# A nanobody against a Ralstonia FxLYD domain-containing protein

A methionine lies amid the strands that form this site on an FxLYD domain-containing protein from Ralstonia pseudosolanacearum, with aromatic residues and a glutamate nearby. The binder is a nanobody. Nothing here has been made or tested: all structures and binding effects are predictions.

Target: MRYQHAIVAIAAATSLCTAHAQVANLPVTDVTLVMTPAGLPAVQGTLHNNTGQKTRQIFITFALLDAAGAQLGITMASTTALEAGQSWRFEAMSPYRDVATAKLVEVKAY

Starting nanobody: QVQLQESGGGLVMTGGSLRLSCAVSGRLHPNSAIAWFRQAPGKEREFVSGMMVYYGYTYSADSVKDRFTISRDKTKNTVYLQMNSLKPEDTAVYYCAAGRLLGFSDLLNPENYDYWGQGTQVTVSS

The two are predicted to dock like this:
């Protein structure tokens, strides 16, 4: 399985718990929620291109939840190219201040 | 309440260019997208190009990705579609739409958009 839509906090995605069609060879690891100097949260992590091919556009989406577990909205990160075997350290800045958790929802490559 | 008004359509020869404008009235949610859709006679409405407003990330359909560019002027609250190298197949009514998205996959589906403009006709002649 999967693997893999992110757990409510920090998750390692490279164990054989497996995620699904859009992410089979695009694992996301080392996901953390941090407070930036600007006072807005950001989701940081690493995406690995294990597809064996150069990718074109990748979009990563996280759901952002408040302390009560209600969804405030989403944040996203995107890149336009990632070589085979390359890793991308991303930061997805939240437009919301009161984020308690982030949950990986979607990785799409085109 | 959000209102959208398209302009910039018209008649142009194959190989020509047009720039469409979408003027936005009202406030957009931070997770809002603005997208251009088009509908040719007898066909279903199809996604052309869209933008995640807060982040500025864009995506365009494969059929137009090397010819059309979506952009935004925040000071005028206006989104543009620059259309270059136009073909007769691009003839359609073009619509600007806005909606709040819960993921990138929602960008492509017209049912995820709550606000629509009236449309502007683009006609490309040979």
């Amino acid at each position: 399985m999967r693997y893999q839509h992110a757990i409510v906090a920090i998750a390692a995605a490279t164990s054989l718990c497996t995620a699904h069609a859009q992410v089979a060879n695009l694992p996301v690891t080392d996901v953390t929620l941090v407070m930036t100097p600007a006072g807005l949260p950001a989701v940081q992590g690493t995406l690995h291109n294990n597809t064996g091919q150069k990718t074109r556009q990748i979009f990563i989406t996280f759901a952002l939840l408040d302390a009560a577990g209600a969804q405030l909205g989403i944040t996203m990160a995107s890149t336009t190219a990632l070589e085979a075997g390359q890793s991308w350290r991303f930061e997805a800045m939240s437009p919301y201040r009161d984020v308690a958790t982030a949950k990986l929802v979607e990785v799409k490559a085109y | 309440q959000v209102q959208l008004q398209e302009s910039g359509g018209g008649l142009v020869m194959t190989g020509g260019s047009l720039r469409l404008s979408c003027a936005v009235s009202g406030r957009l949610h931070p997770n809002s997208a603005i997208a251009w859709f088009r509908q040719a006679p007898g066909k279903e409405r199809e996604f052309v190009s869209g933008m995640m407003v807060y982040y500025g990330y864009t995506y365009s359909a494969d059929s137009v990705k090397d010819r059309f560019t979506i952009s935004r002027d925040k000071t005028k609250n206006t989104v543009y579609l620059q259309m270059n190298s136009l073909k007769p197949e691009d003839t359609a009514v073009y619509y600007c739409a806005a909606g709040r998205l819960l993921g990138f996959s929602d960008l492509l589906n017209p049912e995820n958009y709550d606000y629509w403009g009236q449309g502007t006709q683009v006609t490309v002649s040979s």

Numbering is sequential along each chain. Every edit is to the binder, and each variant is compared with the reference, the best design so far.

## Y55L

Tyr55 in CDR2 lies against the target's Thr75 and Met76 and hydrogen-bonds to Thr75. With Y55L introduced, predicted affinity holds steady, and the reference stands. Leucine keeps both neighbours without the hydrogen bond, suggesting that packing matters more here.

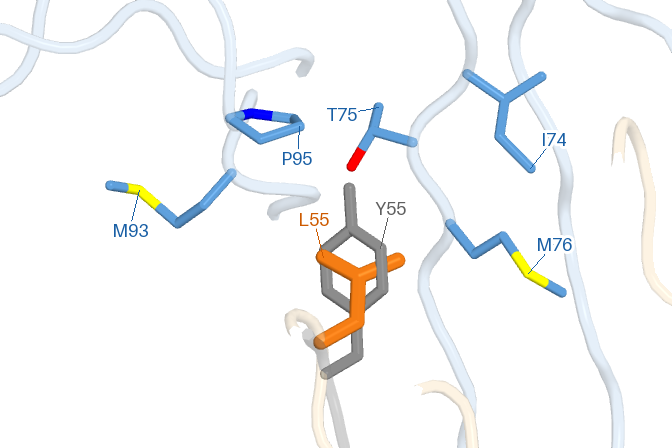
Y55L near the target's Thr75 and Met76, with the old side chain gray, the new one orange and target residues blue. The close-ups each come from a single predicted structure, whose polar contacts are dashed; the discussion ignores those that don't recur across predictions.

## P30W and Y57F

Pro30 in CDR1 rests on the target's Pro95 and Tyr96, while Tyr57 in CDR2 covers target residues Met76 to Ser78. The modelled interaction suffers badly. No reliable pose emerges; tryptophan's bulk is a plausible cause, but the edits cannot be separated.

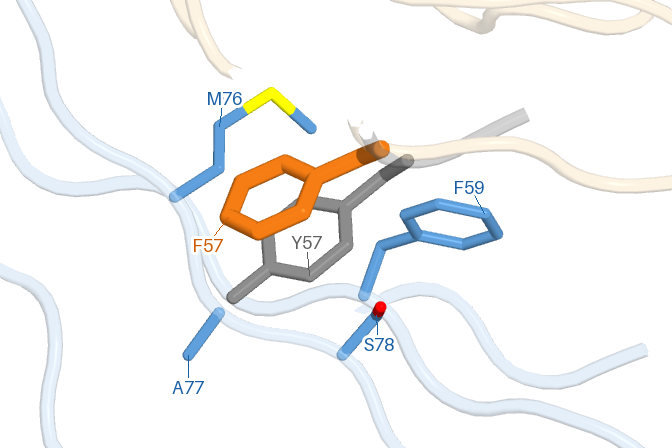
Y57F beside the target's Phe59, Met76, Ala77 and Ser78.

## L101P

Leu101 in CDR3 only grazes the target's Ile74. With L101P, predicted binding goes down. Proline grazes the same residue, and binder Tyr57 even gains a hydrogen bond to the target's Met76 backbone. The contacts do not explain the loss; proline may constrain the loop unfavorably.

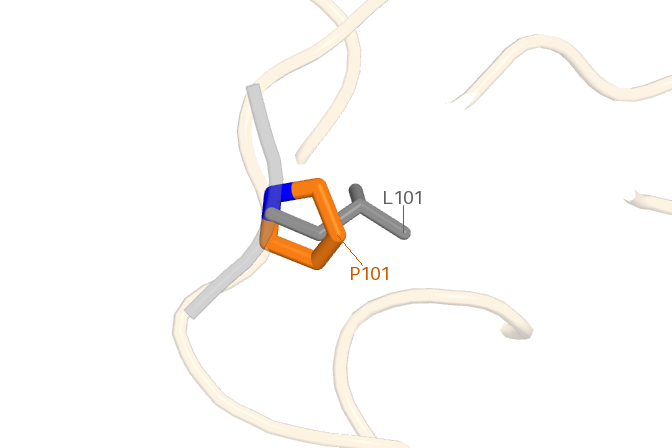
L101P, with no target residue near enough to draw.

## Y57I and L102R

Tyr57 covers the target's Met76 to Ser78, and Leu102 in CDR3 skims its Thr61, Gln71 and Ile74. This variant is predicted to be a better binder and becomes the reference. Ile57 adds the target's Phe59 to its contacts, while Arg102 remains peripheral. A branched hydrocarbon may suit the patch between Phe59 and Met76, though neither edit is tested alone.

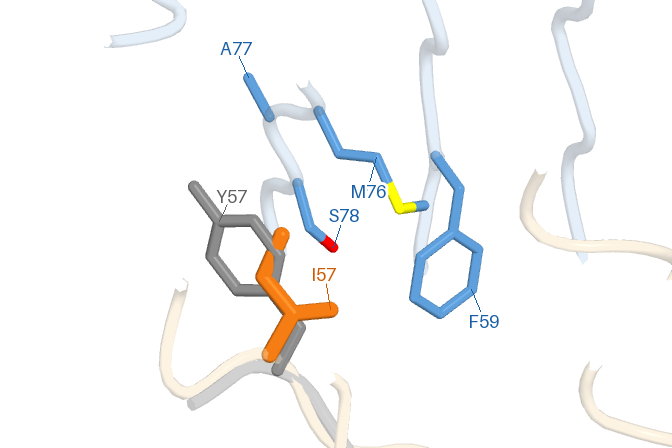
Y57I beside the target's Phe59, Met76, Ala77 and Ser78.

## F104Y

Phe104 in CDR3 sits against the target's Phe59, Lys108 and Tyr110, its backbone bonded to Glu106. The F104Y variant is computed to bind more weakly than the reference. Tyrosine retains these contacts and adds a hydrogen bond to Tyr110, which perhaps fails to repay the cost of stripping water from the hydroxyl.

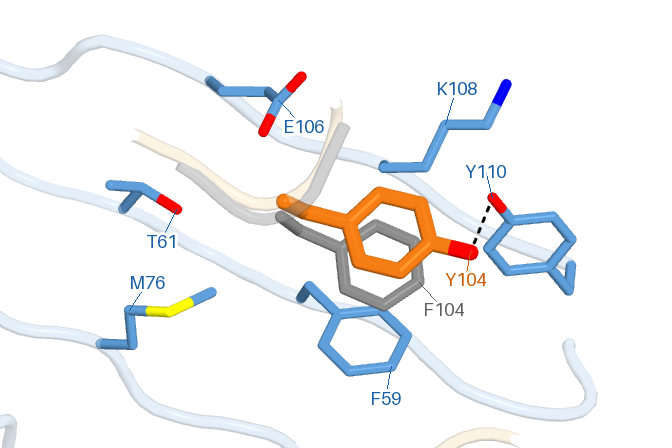
F104Y among the target's Phe59, Glu106, Lys108 and Tyr110.

## G103A

Gly103 in CDR3 lightly touches the target's Thr61, Ile74 and Glu106. G103A is expected to strengthen binding and is carried forward. The new methyl group meets Thr61 and Glu106, and the backbone of binder Phe104 gains a hydrogen bond to Thr61. Alanine probably both fills a small gap and steadies the loop.

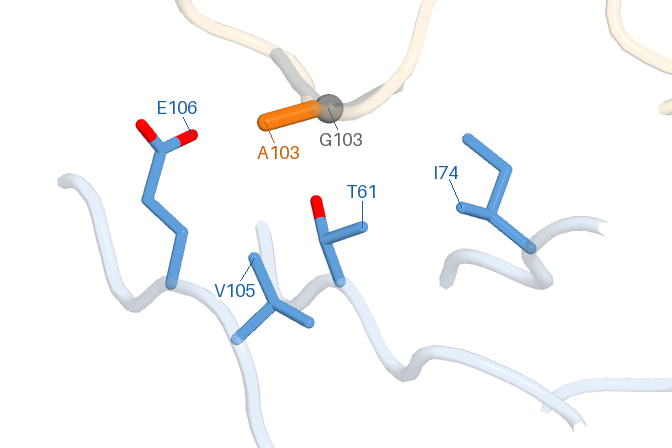
G103A near the target's Thr61, Ile74 and Glu106.

## M52F

Met52 in CDR2 leans on the target's Met76. With M52F introduced, modelled affinity is about level, so methionine stays. The ring makes the same contact, apparently exchanging one adequate hydrophobic surface for another.

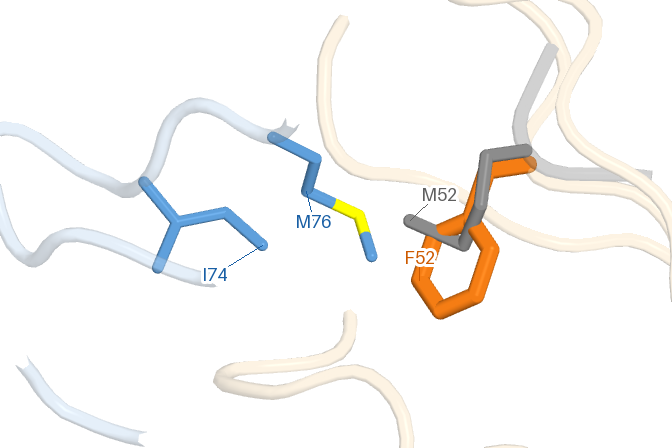
M52F beside the target's Ile74 and Met76.

## I57Y and S105R

Ile57 spans the target's Phe59 and Met76 to Ser78, while Ser105 in CDR3 bonds to its Glu106 through both backbone and side chain. The predicted interaction suffers. Arg105 forms a salt bridge with Glu106, but Tyr57 misses Phe59, and binder Phe104 loses its bond to the target's Thr61. Either edit could be responsible.

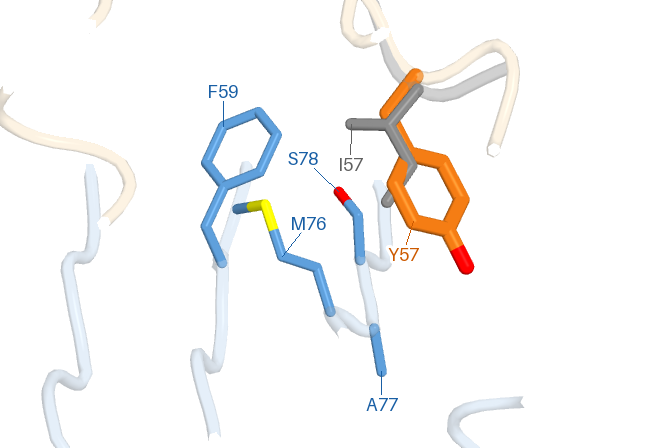
I57Y beside the target's Phe59, Met76, Ala77 and Ser78.

## Y55H and R100W

In this reference, Tyr55 contacts the target's Thr75 and Pro95 and bonds to its Ile74 backbone; Arg100 in CDR3 bonds to the target's Leu72 backbone. Predicted binding stays put, as does the reference. His55 hydrogen-bonds to Thr75 and the backbones of target Met76 and Met93, while Trp100 finds no lasting partner. Gains and losses may cancel, or these bonds may matter little.

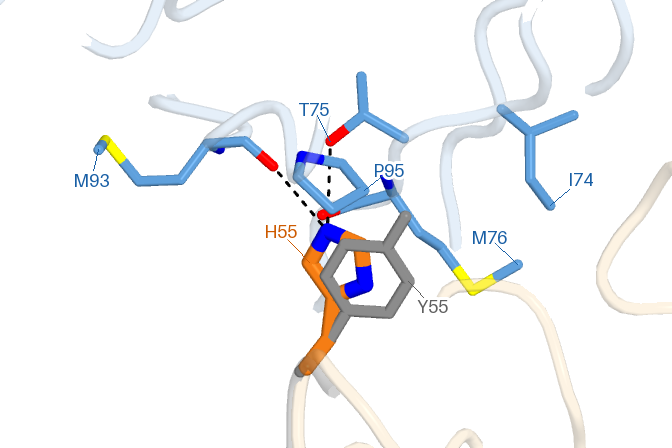
Y55H near the target's Thr75, Met76 and Met93.

## M52Y

Met52 has one target partner, Met76. M52Y is predicted to be a neutral change and is not kept. Tyrosine preserves that contact, while binder Tyr55 switches backbone partners and binder His29 and Arg100 lose their contacts. The position seems tolerant of large side chains.

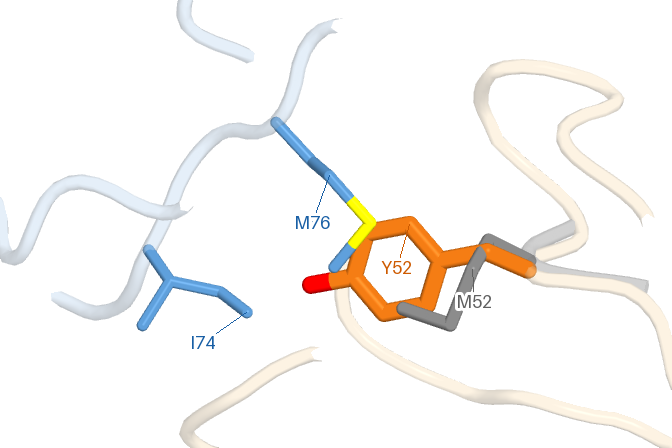
M52Y beside the target's Ile74 and Met76.

## N31F and R102M

Asn31 in CDR1 nestles against the target's Ile74 and Tyr96, hydrogen-bonding to the backbone of the first and to the second. Arg102 brushes the target's Thr61, Ile74 and Val105. This variant is computed to bind far more weakly than the reference, and no credible pose is found. Phenylalanine cannot supply asparagine's bonds, a likely cause, although R102M may contribute.

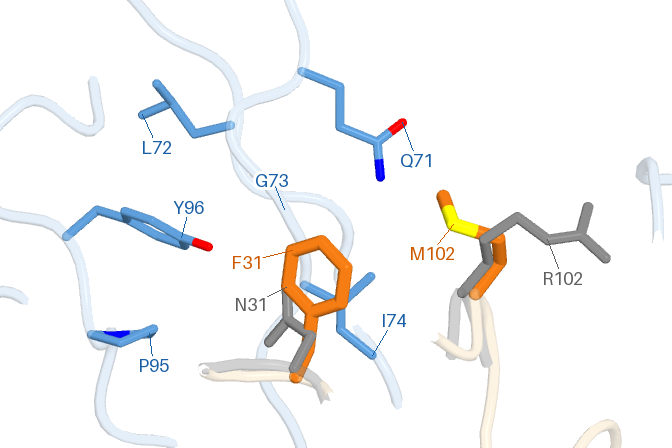
N31F and R102M with target residues including Ile74 and Tyr96.

## F104Y alongside Ala103

Phe104 now also contacts the target's Met76 and bonds through its backbone to both Thr61 and Glu106. Here F104Y is expected to weaken binding sharply. The pose shifts: Tyr104 rests only on the target's Val105, and binder Ser105 loses both bonds to Glu106. The fit with Ala103 may leave even less room for a hydroxyl.

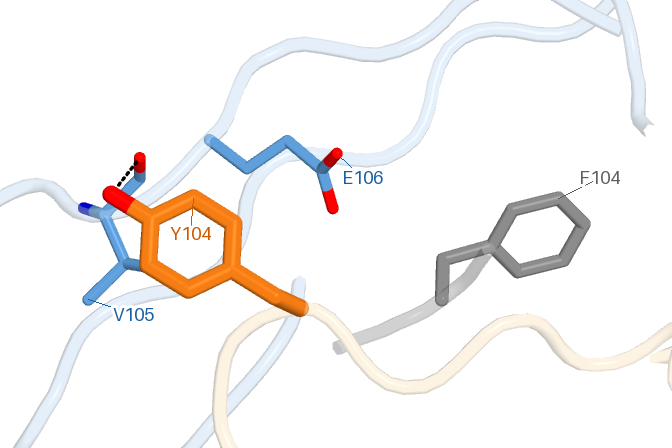
F104Y near the target's Val105 and Glu106, with the old binder laid onto the new pose.

## L101E and L108W

These CDR3 leucines are marginal contacts, Leu101 with the target's Ile74 and Leu108 with its Tyr110. With both edits introduced, predicted affinity falls steeply. No dependable pose remains to explain why; added charge or bulk might disturb the loop's shape.

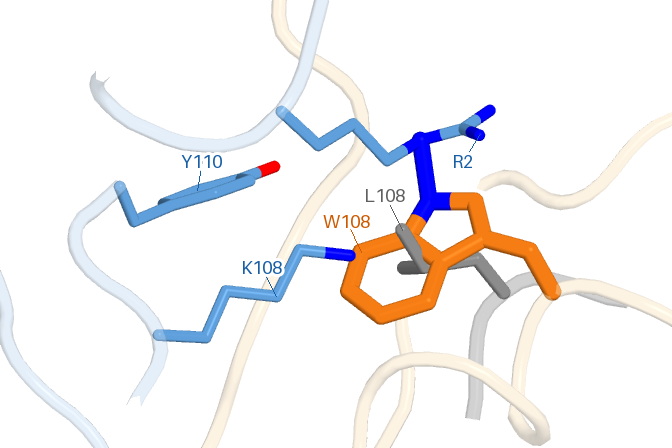
L108W with the target's Arg2, Lys108 and Tyr110.

## Y55R and Y59K

Tyr55 lies on the target's Thr75 and Pro95, and Tyr59, also in CDR2, lies on its Phe59 and Tyr110. The modelled interaction suffers severely, leaving no convincing pose. Two positive charges probably suit these largely nonpolar surfaces poorly, though their separate effects are unknown.

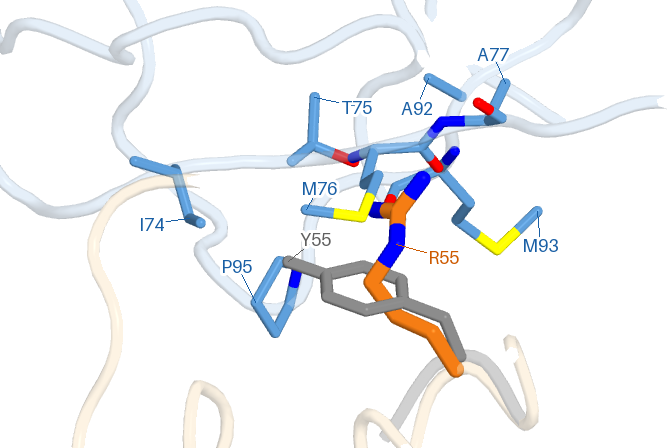
Y55R near the target's Thr75, Met76 and Pro95, with the variant laid onto the earlier design's pose.

## R100Y and S105N

Arg100 bonds to the target's Leu72 backbone, and Ser105 bonds twice to its Glu106. Predicted binding drops a long way. Tyr100 merely skims the target's Gly73, and Asn105 keeps only a side-chain bond. Binder Ala103 leaves Glu106 and binder Phe104 loses its bond to Thr61, suggesting that one or both edits unseat CDR3.

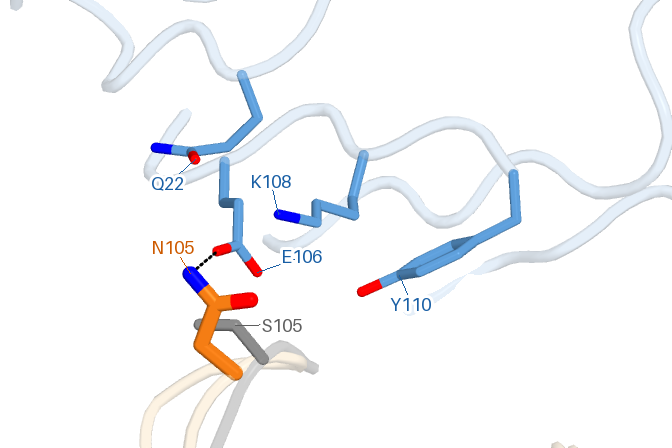
S105N near the target's Glu106, Lys108 and Tyr110.

## S105G

Ser105 holds the target's Glu106 through backbone and hydroxyl. The S105G variant is predicted to be a worse binder. Only the backbone bond survives, so the hydroxyl likely contributes, although glycine's flexibility could also be costly.

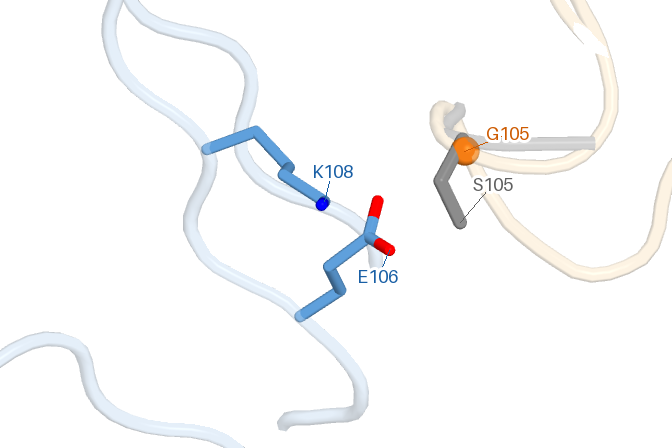
S105G beside the target's Glu106 and Lys108.

## Y55F

Tyr55 contacts the target's Thr75 and Pro95 and donates a hydrogen bond to its Ile74 backbone. The Y55F variant is computed to bind more strongly and becomes the reference. Phenylalanine adds the target's Met76, while that hydrogen bond and the one from binder Arg100 disappear. Since leucine only matched tyrosine earlier, a fully nonpolar ring may best cover this patch.

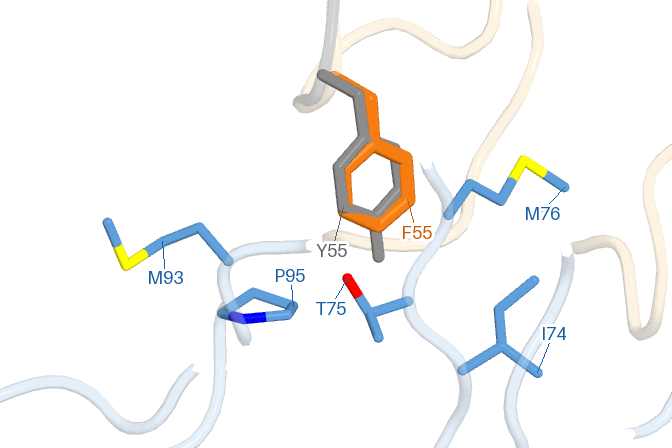
Y55F among the target's Thr75, Met76 and Pro95.

## Y54F

Tyr54 in CDR2 rests on the target's Pro95. Y54F is expected to leave binding essentially unchanged, and tyrosine is retained. Phenylalanine makes the same contact, so the ring appears sufficient.

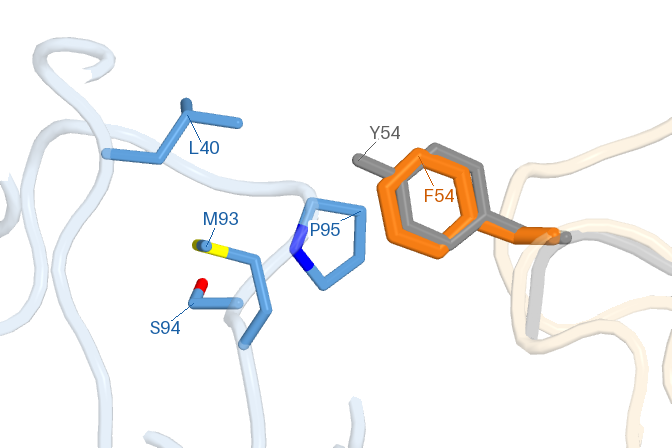
Y54F near the target's Leu40, Met93 and Pro95.

## A103G

Ala103 presses against the target's Glu106. With A103G introduced, predicted affinity falls. Glycine makes only glancing contacts, and although binder Arg100 regains its bond, binder Phe104 loses both its Thr61 bond and its Met76 contact on the target. This reversal supports the idea that alanine positions its neighbour.

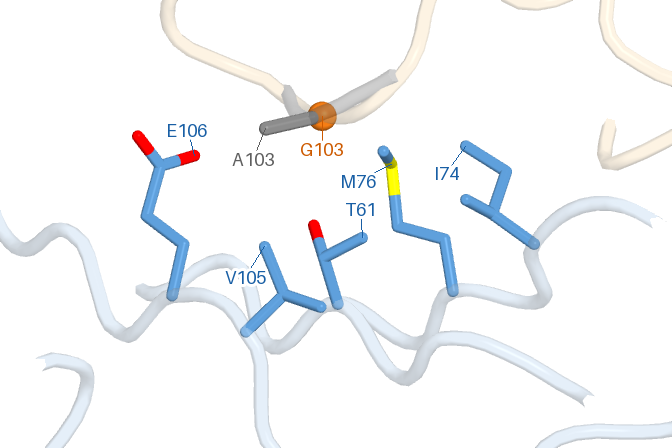
A103G near the target's Thr61, Met76 and Glu106.

## The resulting design

The best design carries Y55F, Y57I, L102R and G103A. It has a confidently modelled interface and is predicted to bind far better than the starting nanobody.

Final sequence: QVQLQESGGGLVMTGGSLRLSCAVSGRLHPNSAIAWFRQAPGKEREFVSGMMVYFGITYSADSVKDRFTISRDKTKNTVYLQMNSLKPEDTAVYYCAAGRLRAFSDLLNPENYDYWGQGTQVTVSS

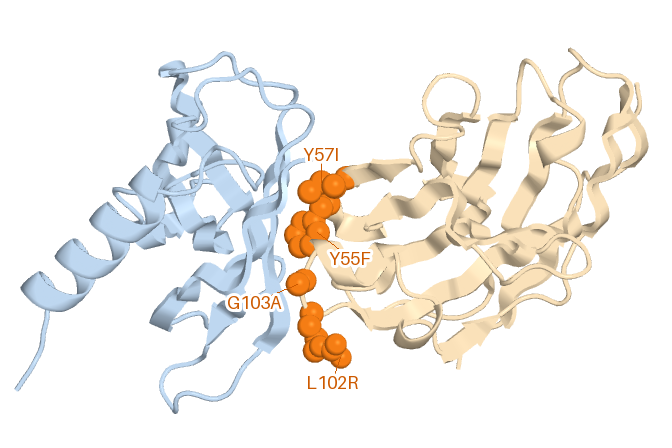
The final complex, target pale blue and binder pale orange, with side chains that differ from the start as orange spheres.

## What this target wants

The predictions favor nonpolar cover for the target's Met76 and Phe59: phenylalanine at binder positions 55 and 104, and isoleucine at 57, though the last was adopted together with Arg102. Position 52 accepts methionine, phenylalanine or tyrosine, and either of those rings serves at 54.

They also favor a CDR3 held against the target's Thr61 and Glu106, with alanine at 103 supporting the backbone bonds of Phe104 and serine at 105 supplying a small hydrogen-bond donor. Binder Pro30, Asn31 and Tyr59 are prudent to keep, although each was changed only in a paired edit.

The models disfavor tyrosine at 104, glycine at 103 or 105, proline at 101, and paired positive charges at 55 and 59. An added hydrogen bond or salt bridge does not by itself improve predicted binding; close packing and a well-seated loop appear to count for more.